Designing a minibinder for a bacterial SgcJ/EcaC family oxidoreductase

The chemical problem at this site was to cover a nonpolar patch while accommodating the charges around it. The target, a bacterial SgcJ/EcaC family oxidoreductase, presented alanines and an isoleucine along a helix, with acidic side chains, exposed backbone and an arginine-bearing loop nearby.

The target sequence: MLDEKTAIENLYAENVAALIAGDVAALARFYTHDAIQFPPGAPPLVGWDAIRSSLEHELDGIALDATVEIVEVVIAGDWAYARGHYHTAVIPQAGGRRTVTTGSWLDILKRQADGSWKISRSAWSSYEPAEEAT

The starting minibinder, 85 residues long: SKALFSYKTVNKLVDALIKYVVRNSEELTVEDFDKIIDLFDFLAEEINLLKEEEDEEEKEQGEVYLSRIRRMKEYAEFLKKKKEQ

Here is the predicted structure of the unmutated complex.
Amino acid sequence: MLDEKTAIENLYAENVAALIAGDVAALARFYTHDAIQFPPGAPPLVGWDAIRSSLEHELDGIALDATVEIVEVVIAGDWAYARGHYHTAVIPQAGGRRTVTTGSWLDILKRQADGSWKISRSAWSSYEPAEEAT
Amino acid sequence: SKALFSYKTVNKLVDALIKYVVRNSEELTVEDFDKIIDLFDFLAEEINLLKEEEDEEEKEQGEVYLSRIRRMKEYAEFLKKKKEQ
């Protein structure tokens, strides 16, 4: 049986793969319905519908590579937090310059009734401002 | 040029294969993942051959696609190990 830390690590591996695929429908299962994202320099995205719409817009017409490094996972009953670093590289599918962003993230996770984990709150910041794609 | 396909074609095949792995991960067998990894290797070699012939901007796009292939091969290996357990 996988321990809880391994289950959370697997969730992030699957989440990152779905993100690289640009498959917004596949991303849905990693978030609670009432999840909130806190992107840098923008208002919170409240609920999965807002998060989905933002992802559809952000991922349209690009190719993305991403890595997530998990630095810490702490489990407390039905809640957990995870934090770490990310690196993304984005390039327009039509061609153009690569945009690279690195930063830190912090997620709060909630155990579901079926025992799986989902992201309930997600916040991140960039180490440096990203260059606009051209 | 030794490349069999254009950048446009190779990139579309990479995108399609990535989506295929993500959407079908639960149904795919260990043997399927081996074939998928081999196909990723083929596409990476095509990109490497194309990069030798192109300007700096096209090389940059190729580097992003090579990195995406690397990540998805790692993910395929991860999924394969899960099925073997």

Every structure and outcome here was a computer model's judgment of the interface, and none was measured in a laboratory.

At the start, the binder's first helix placed Ile18 and Val22 on the nonpolar patch, and its Arg23 paired with target Asp23. Its third helix ran across the site, with Arg68 and Arg71 in the middle. A script chose the mutations, and each candidate was compared with the incumbent, the best design up to that point.

1. Q61M, V64Q, R68Y and F78A, applied to this binder, yielded a far looser predicted binder. Binder Arg68 had hydrogen-bonded to the backbone of target Ile20 and Leu64, while Gln61 and Val64 had rested on target Ile91, and Phe78 on target Asn10 and Ala13. The candidate could not be placed reliably, so I could not apportion the blame.

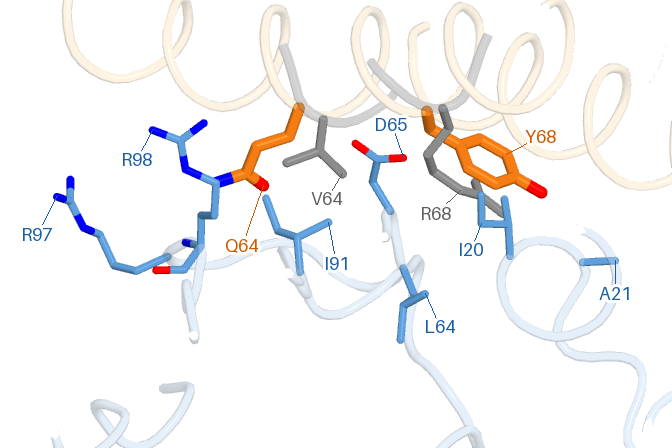
R68Y and V64Q are overlaid on the earlier pose, with old side chains gray, new ones orange, and target residues, including Ile20, Leu64 and Ile91, blue. Each close-up shows one of several predicted models, with close polar atoms joined by dashes; the discussion ignores those that don't recur across predictions.

2. E63R, Y65K, Y75D and F78Y were flagged as probably far looser than the incumbent in predicted binding. Binder Tyr75 had covered target Ala13, Glu14 and Ala17, and Tyr65 had lain against target Ala63. No dependable pose emerged. An aspartate beside target Glu14 could have brought repulsion while giving up aromatic surface, although that mutation was not tested alone.

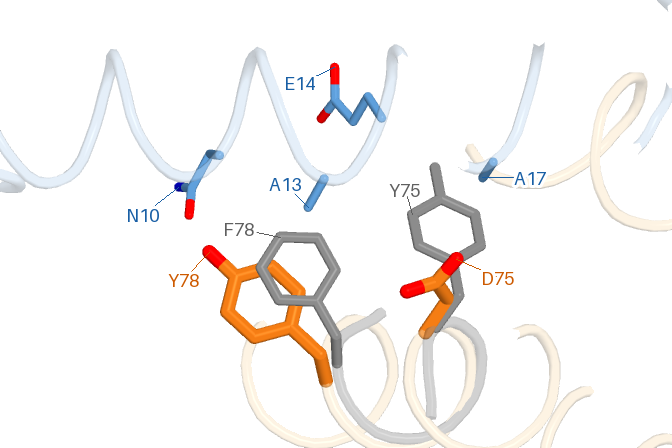
Y75D and F78Y are laid onto the earlier pose beside target Asn10, Ala13, Glu14 and Ala17.

3. On this prediction, V22I, E60W, V64Y and K82Y would have made binding far weaker. Binder Glu60 and Lys82 had formed salt bridges with target Arg97 and Glu14, which neutral aromatic rings could not reproduce. Both valines also gave way to larger residues, so crowding was possible, but the candidate had no trustworthy placement to inspect.

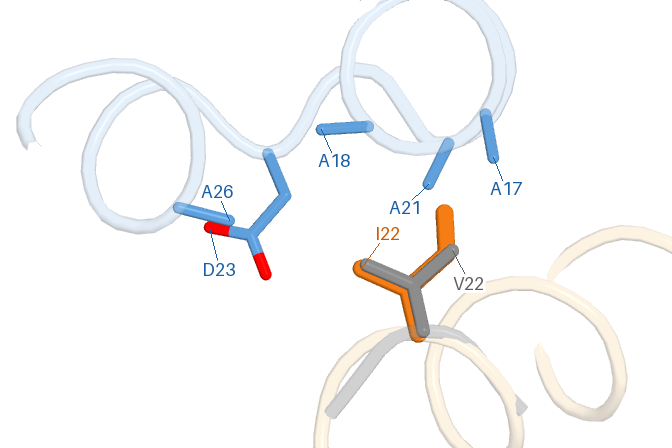
V22I is overlaid on the earlier pose near target Ala17, Ala18 and Ala21.

4. The Q61R variant looked, in the model, like neither a better nor a worse binder than the incumbent. Arginine lay against target Ile91 as glutamine had, and its backbone hydrogen bond went to target Pro92 instead of Gln93. Either long, polar-tipped side chain apparently served, and glutamine stayed.

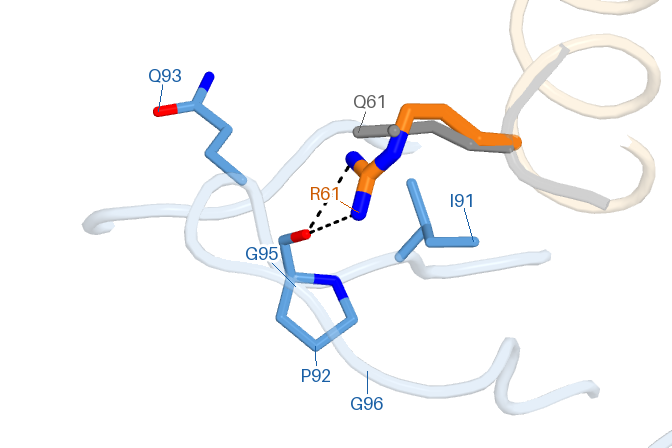
Q61R is shown with target Ile91, Pro92 and Gln93.

5. Applying Q61Y, R71Y, M72I and K82H yielded a looser predicted binder. The salt bridges from binder Arg71 and Lys82 to target Asp65 and Glu14 disappeared, and the binder adopted a different pose. Its Tyr71 now met target Phe38, Ile108, Arg121 and Ala123, and its Ile72 met target Leu106. The new contacts apparently did not compensate, and the starting design remained the incumbent.

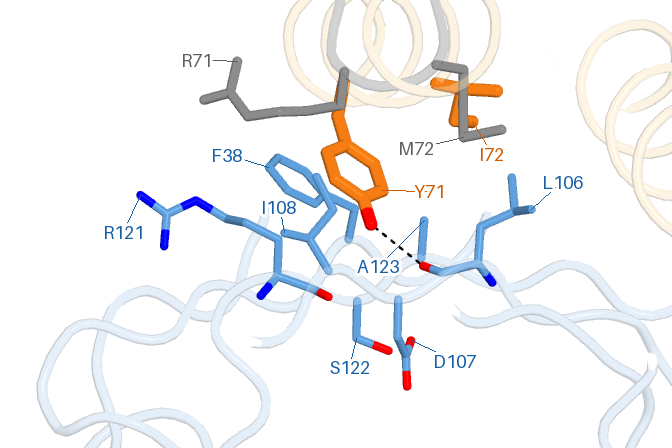
R71Y and M72I appear near target Phe38, Leu106, Ile108 and Arg121, with the old binder laid onto the new pose.

6. The model flagged F33L, E46Q, E57D and E60D as probably tighter than the incumbent. Binder Glu60 had paired with target Arg97, whereas the shorter Asp60 lay against target Arg98 and hydrogen-bonded to its backbone. Binder Asp57 only grazed target Gly96, losing a backbone hydrogen bond, while binder Tyr75 gained a hydrogen bond to target Glu14. Positions 33 and 46, in the binder's second helix, made no lasting contact. A better fit to the loop was plausible, but no single mutation could claim the credit. All four were carried forward.

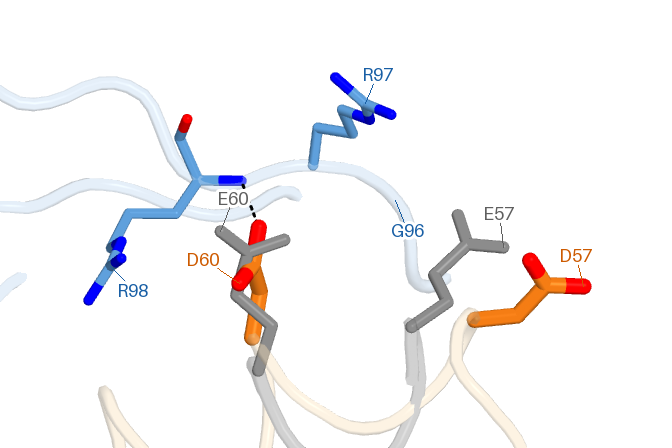
E60D and E57D are shown with target Gly96, Arg97 and Arg98.

7. As predicted here, R68W, R71N, F78D and L79M would have weakened binding greatly. The binder gave up Arg68, with its backbone hydrogen bonds, and Arg71, with its salt bridge to target Asp65. An acid also replaced the ring beside target Glu14. Any of these might have explained why no convincing pose was found.

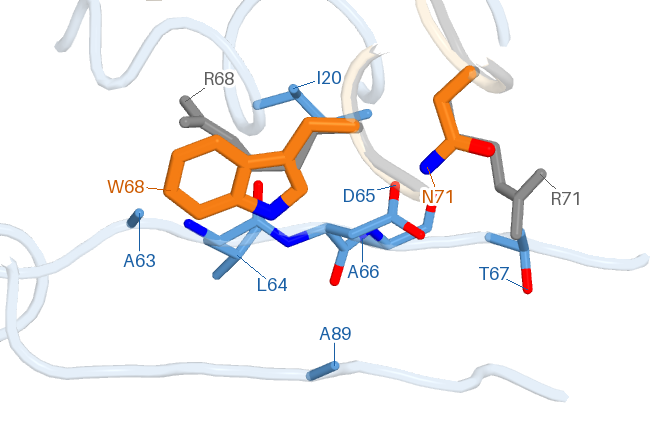
R68W and R71N are overlaid on the earlier pose near target Ile20, Leu64, Asp65 and Thr67.

8. The R71N variant looked like a far worse binder in the prediction. Binder Arg71 had stretched across target Ile20 and Thr67 and paired with Asp65. This mutation alone left the binder without a reliable pose, which suggested that short, neutral asparagine lacked the necessary reach, the charge, or both.

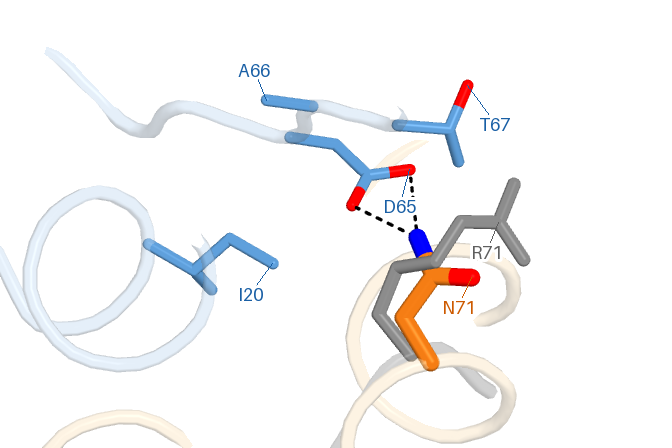
R71N is shown with target Ile20, Asp65 and Thr67.

9. N11S, Q46E, E52P and D55T yielded a binder computed to be equivalent to the incumbent. None of these binder positions held a steady contact before or after, and only packing details shifted elsewhere. Restoring Glu46 at no evident cost hinted that E46Q had mattered little, though other mutations accompanied it. None was kept.

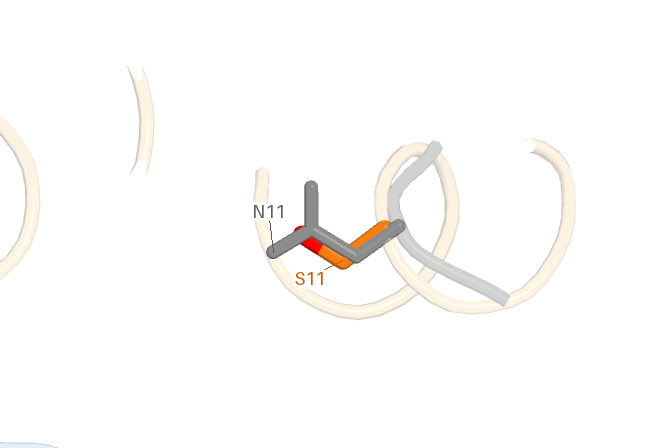
N11S is shown with no target residue close enough to draw.

10. D15N, I18K, F78W and L79V were flagged in the model as probably much looser. Binder Ile18 had sat on target Ile20 and Ala21, where a lysine would presumably have paid to bury its charge. Tryptophan also added bulk at binder position 78, while positions 15 and 79 had only brushed the target. Without a credible pose, the cause stayed uncertain.

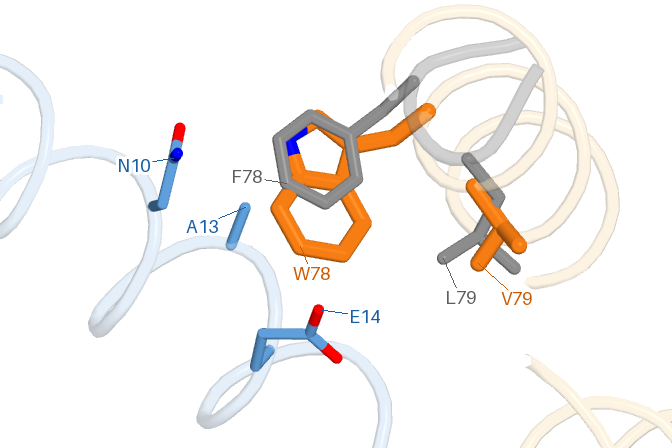
F78W and L79V are laid onto the earlier pose beside target Asn10, Ala13 and Glu14.

11. On this prediction, I18V, K19M, V22I and R68K would have made binding much weaker. The mutated residues of the binder's first helix had all touched target Ala21. Lysine preserved the charge of binder Arg68 but lacked the branched guanidinium group suited to bridging backbone carbonyls. The model could not settle on a placement, so either altered packing or lost hydrogen bonds might have been responsible.

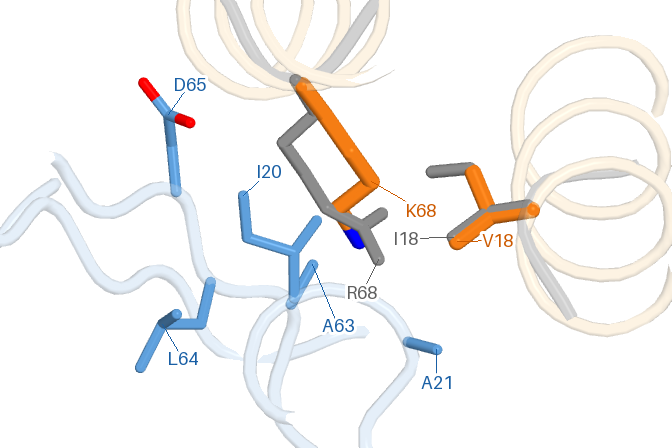
R68K and I18V are overlaid on the earlier pose near target Ile20, Ala21 and Leu64.

12. The modelled F78H variant looked like a worse binder than the incumbent. Histidine still touched target Asn10 and Ala13 but no longer Glu14, and binder Tyr75 lost its hydrogen bond to that glutamate. Extra packing by binder Arg68 and Tyr75 did not make up the difference. I inferred that the larger, less polar phenyl ring suited this helix face better.

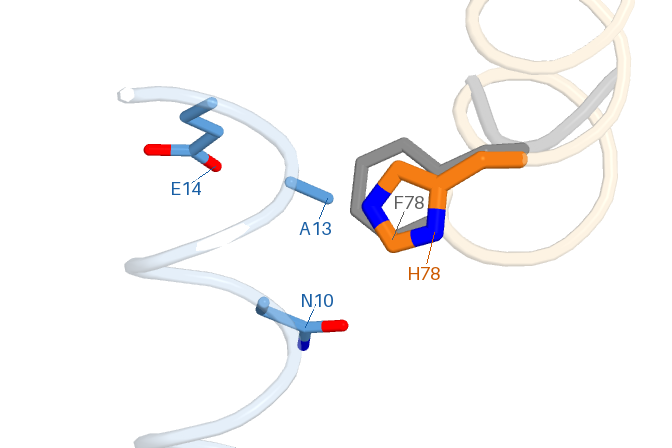
F78H is shown with target Asn10, Ala13 and Glu14.

13. Q61N, applied to the incumbent, yielded a looser predicted binder. Both side chains touched target Ile91, and binder Arg71 merely lost some packing on target Asp65, so the contacts explained little. Since the longer arginine had been tolerated at this position, reach may have mattered.

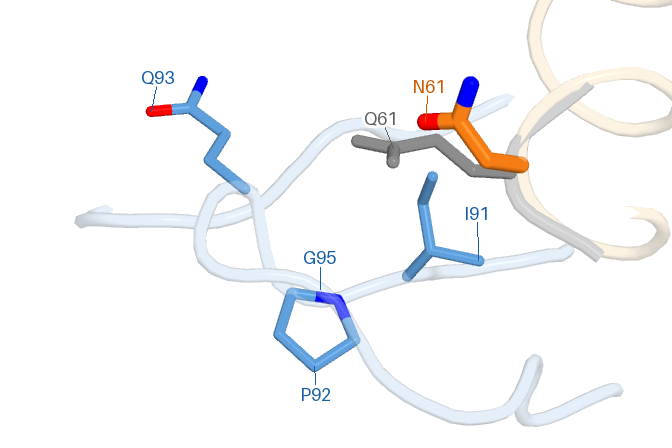
Q61N is shown with target Ile91, Pro92 and Gln93.

14. The prediction flagged L13K as probably tighter than the incumbent. Neither leucine nor lysine at this position in the binder's first helix engaged the target steadily, and binder Arg71 lost some packing on target Asp65. The contacts therefore did not explain the gain. Lys13 was carried forward in the new incumbent.

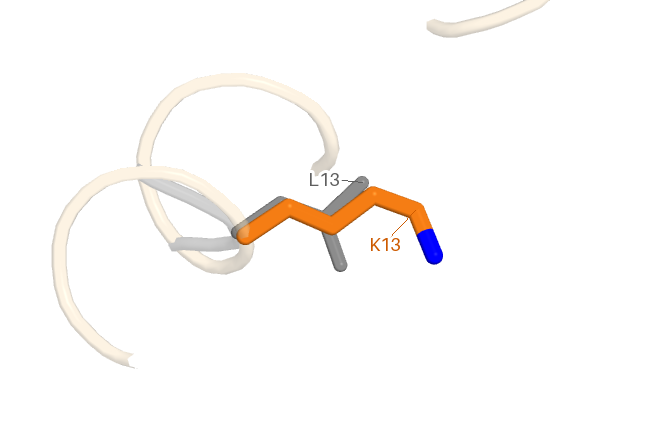
L13K appears without any target residue near enough to draw.

15. By this calculation, T9E would have made binding no different. Position 9, also in the binder's first helix, had no stable contact with either side chain, so the added charge apparently found no partner on the target. Threonine stayed.

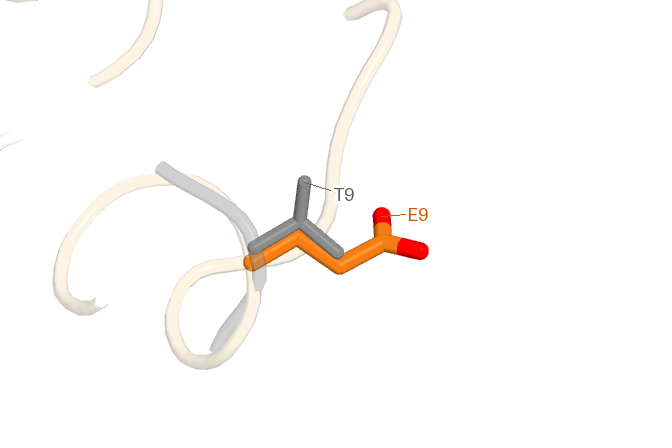
T9E is shown with no target residue in drawing range.

16. The V22L, Q61H, Y65I and S67A variant looked far worse in predicted binding. Binder Leu22 touched target Asp23 instead of Ala21, and binder Ile18 came off target Ile20. The binder's His61 and Ala67 kept their packing but lost hydrogen bonds to the target's Gln93 backbone and Asp65, respectively, while its Ile65 left target Ala63 untouched. These losses may have added up.

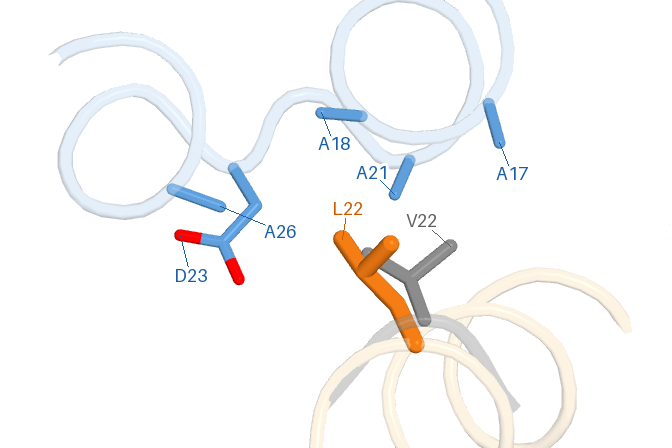
V22L is shown with target Ala17, Ala18, Ala21 and Asp23.

17. I18M, V22L, R68Y and F78N together yielded a binder expected to be far looser. The mutations reshaped the side chains facing target Ala21, removed the ring over target Ala13, and again replaced the arginine that had bonded to the target's backbone. No reliable pose remained to distinguish these effects.

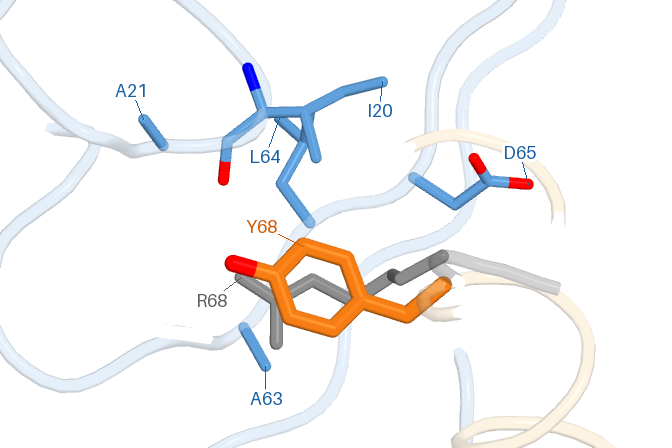
R68Y is overlaid on the earlier pose near target Ile20, Leu64 and Asp65.

18. The model flagged R70K as probably indistinguishable from the incumbent. Unlike its neighbour Arg71, binder Arg70 had no persistent target contact, and neither did lysine. Binder Arg71 regained packing on target Asp65 without evident benefit, and the mutation was not kept.

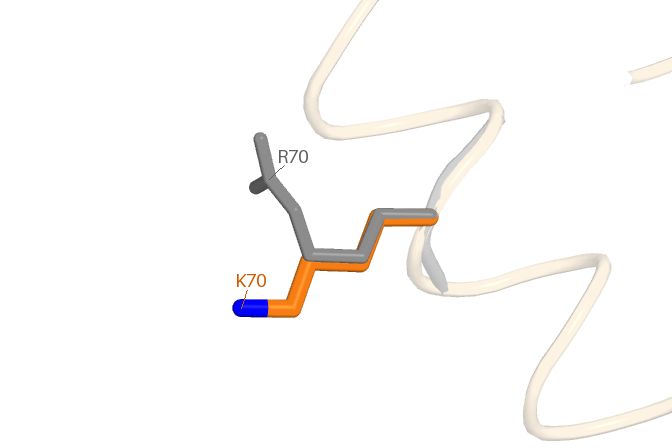
R70K appears with no target residue close enough to include.

19. On this prediction, K51F would have left binding about the same. Position 51, in the binder's second helix, stayed out of steady contact. Binder Asp60 gained a salt bridge to target Arg98, and binder Glu63 packed against that arginine, but the additions brought no clear advantage. Lysine stayed.

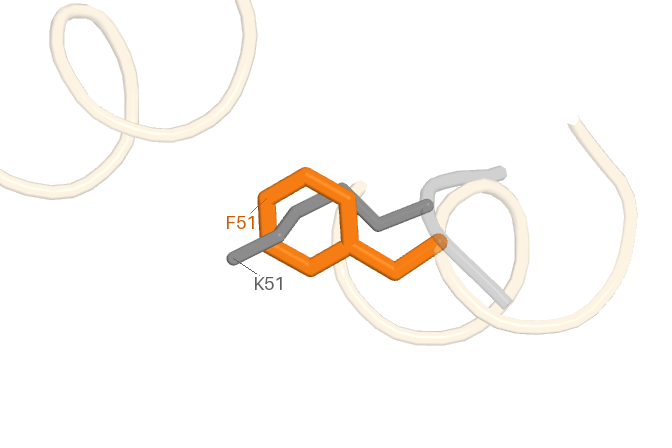
K51F is shown with no target residue near enough to appear.

The best design overall was candidate 14, which carried L13K, F33L, E46Q, E57D and E60D. It was predicted to bind far better than the starting design, and its interface was modelled with confidence.

Its sequence: SKALFSYKTVNKKVDALIKYVVRNSEELTVEDLDKIIDLFDFLAEQINLLKEEEDEDEKDQGEVYLSRIRRMKEYAEFLKKKKEQ

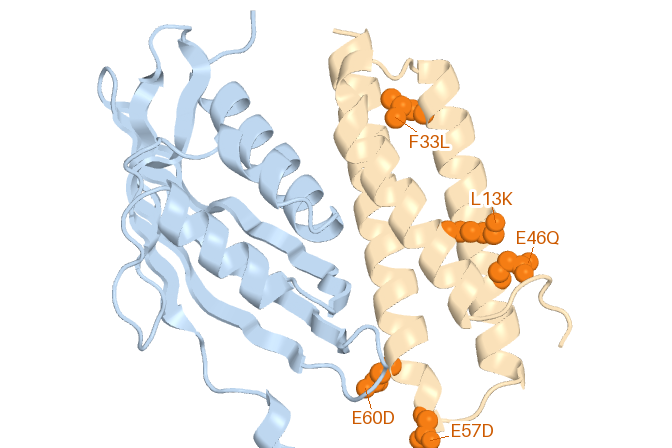
The final complex shows the target in pale blue and the binder in pale orange, with side chains that differ from the start as orange spheres.

So what did this target want? At the centre, the predictions favored binder Arg71, long enough to cross target Ile20 and charged to pair with Asp65. They also appeared to favor binder Arg68 as a hydrogen-bond donor to the backbone of target Ile20 and Leu64, although it was only ever replaced alongside other residues. With the same caveat, they favored the binder's nonpolar Ile18 and compact Val22 on the alanine-rich patch, its Tyr65 on target Ala63, and its Tyr75 beside target Glu14. At binder position 78, phenylalanine was preferred to histidine.

Toward the edges, the favored binder had a long polar side chain at position 61, Val64 against target Ile91, and Asp60 at the backbone of target Arg98. It kept Ser67 bonded to target Asp65, and Arg23 and Lys82 paired with target acids. Lysine was preferred at binder position 13 for reasons the contacts did not reveal. The predictions argued most directly against a short, neutral residue at binder position 71 and, more tentatively, against replacing Arg68 or adding charge or bulk over the nonpolar patch.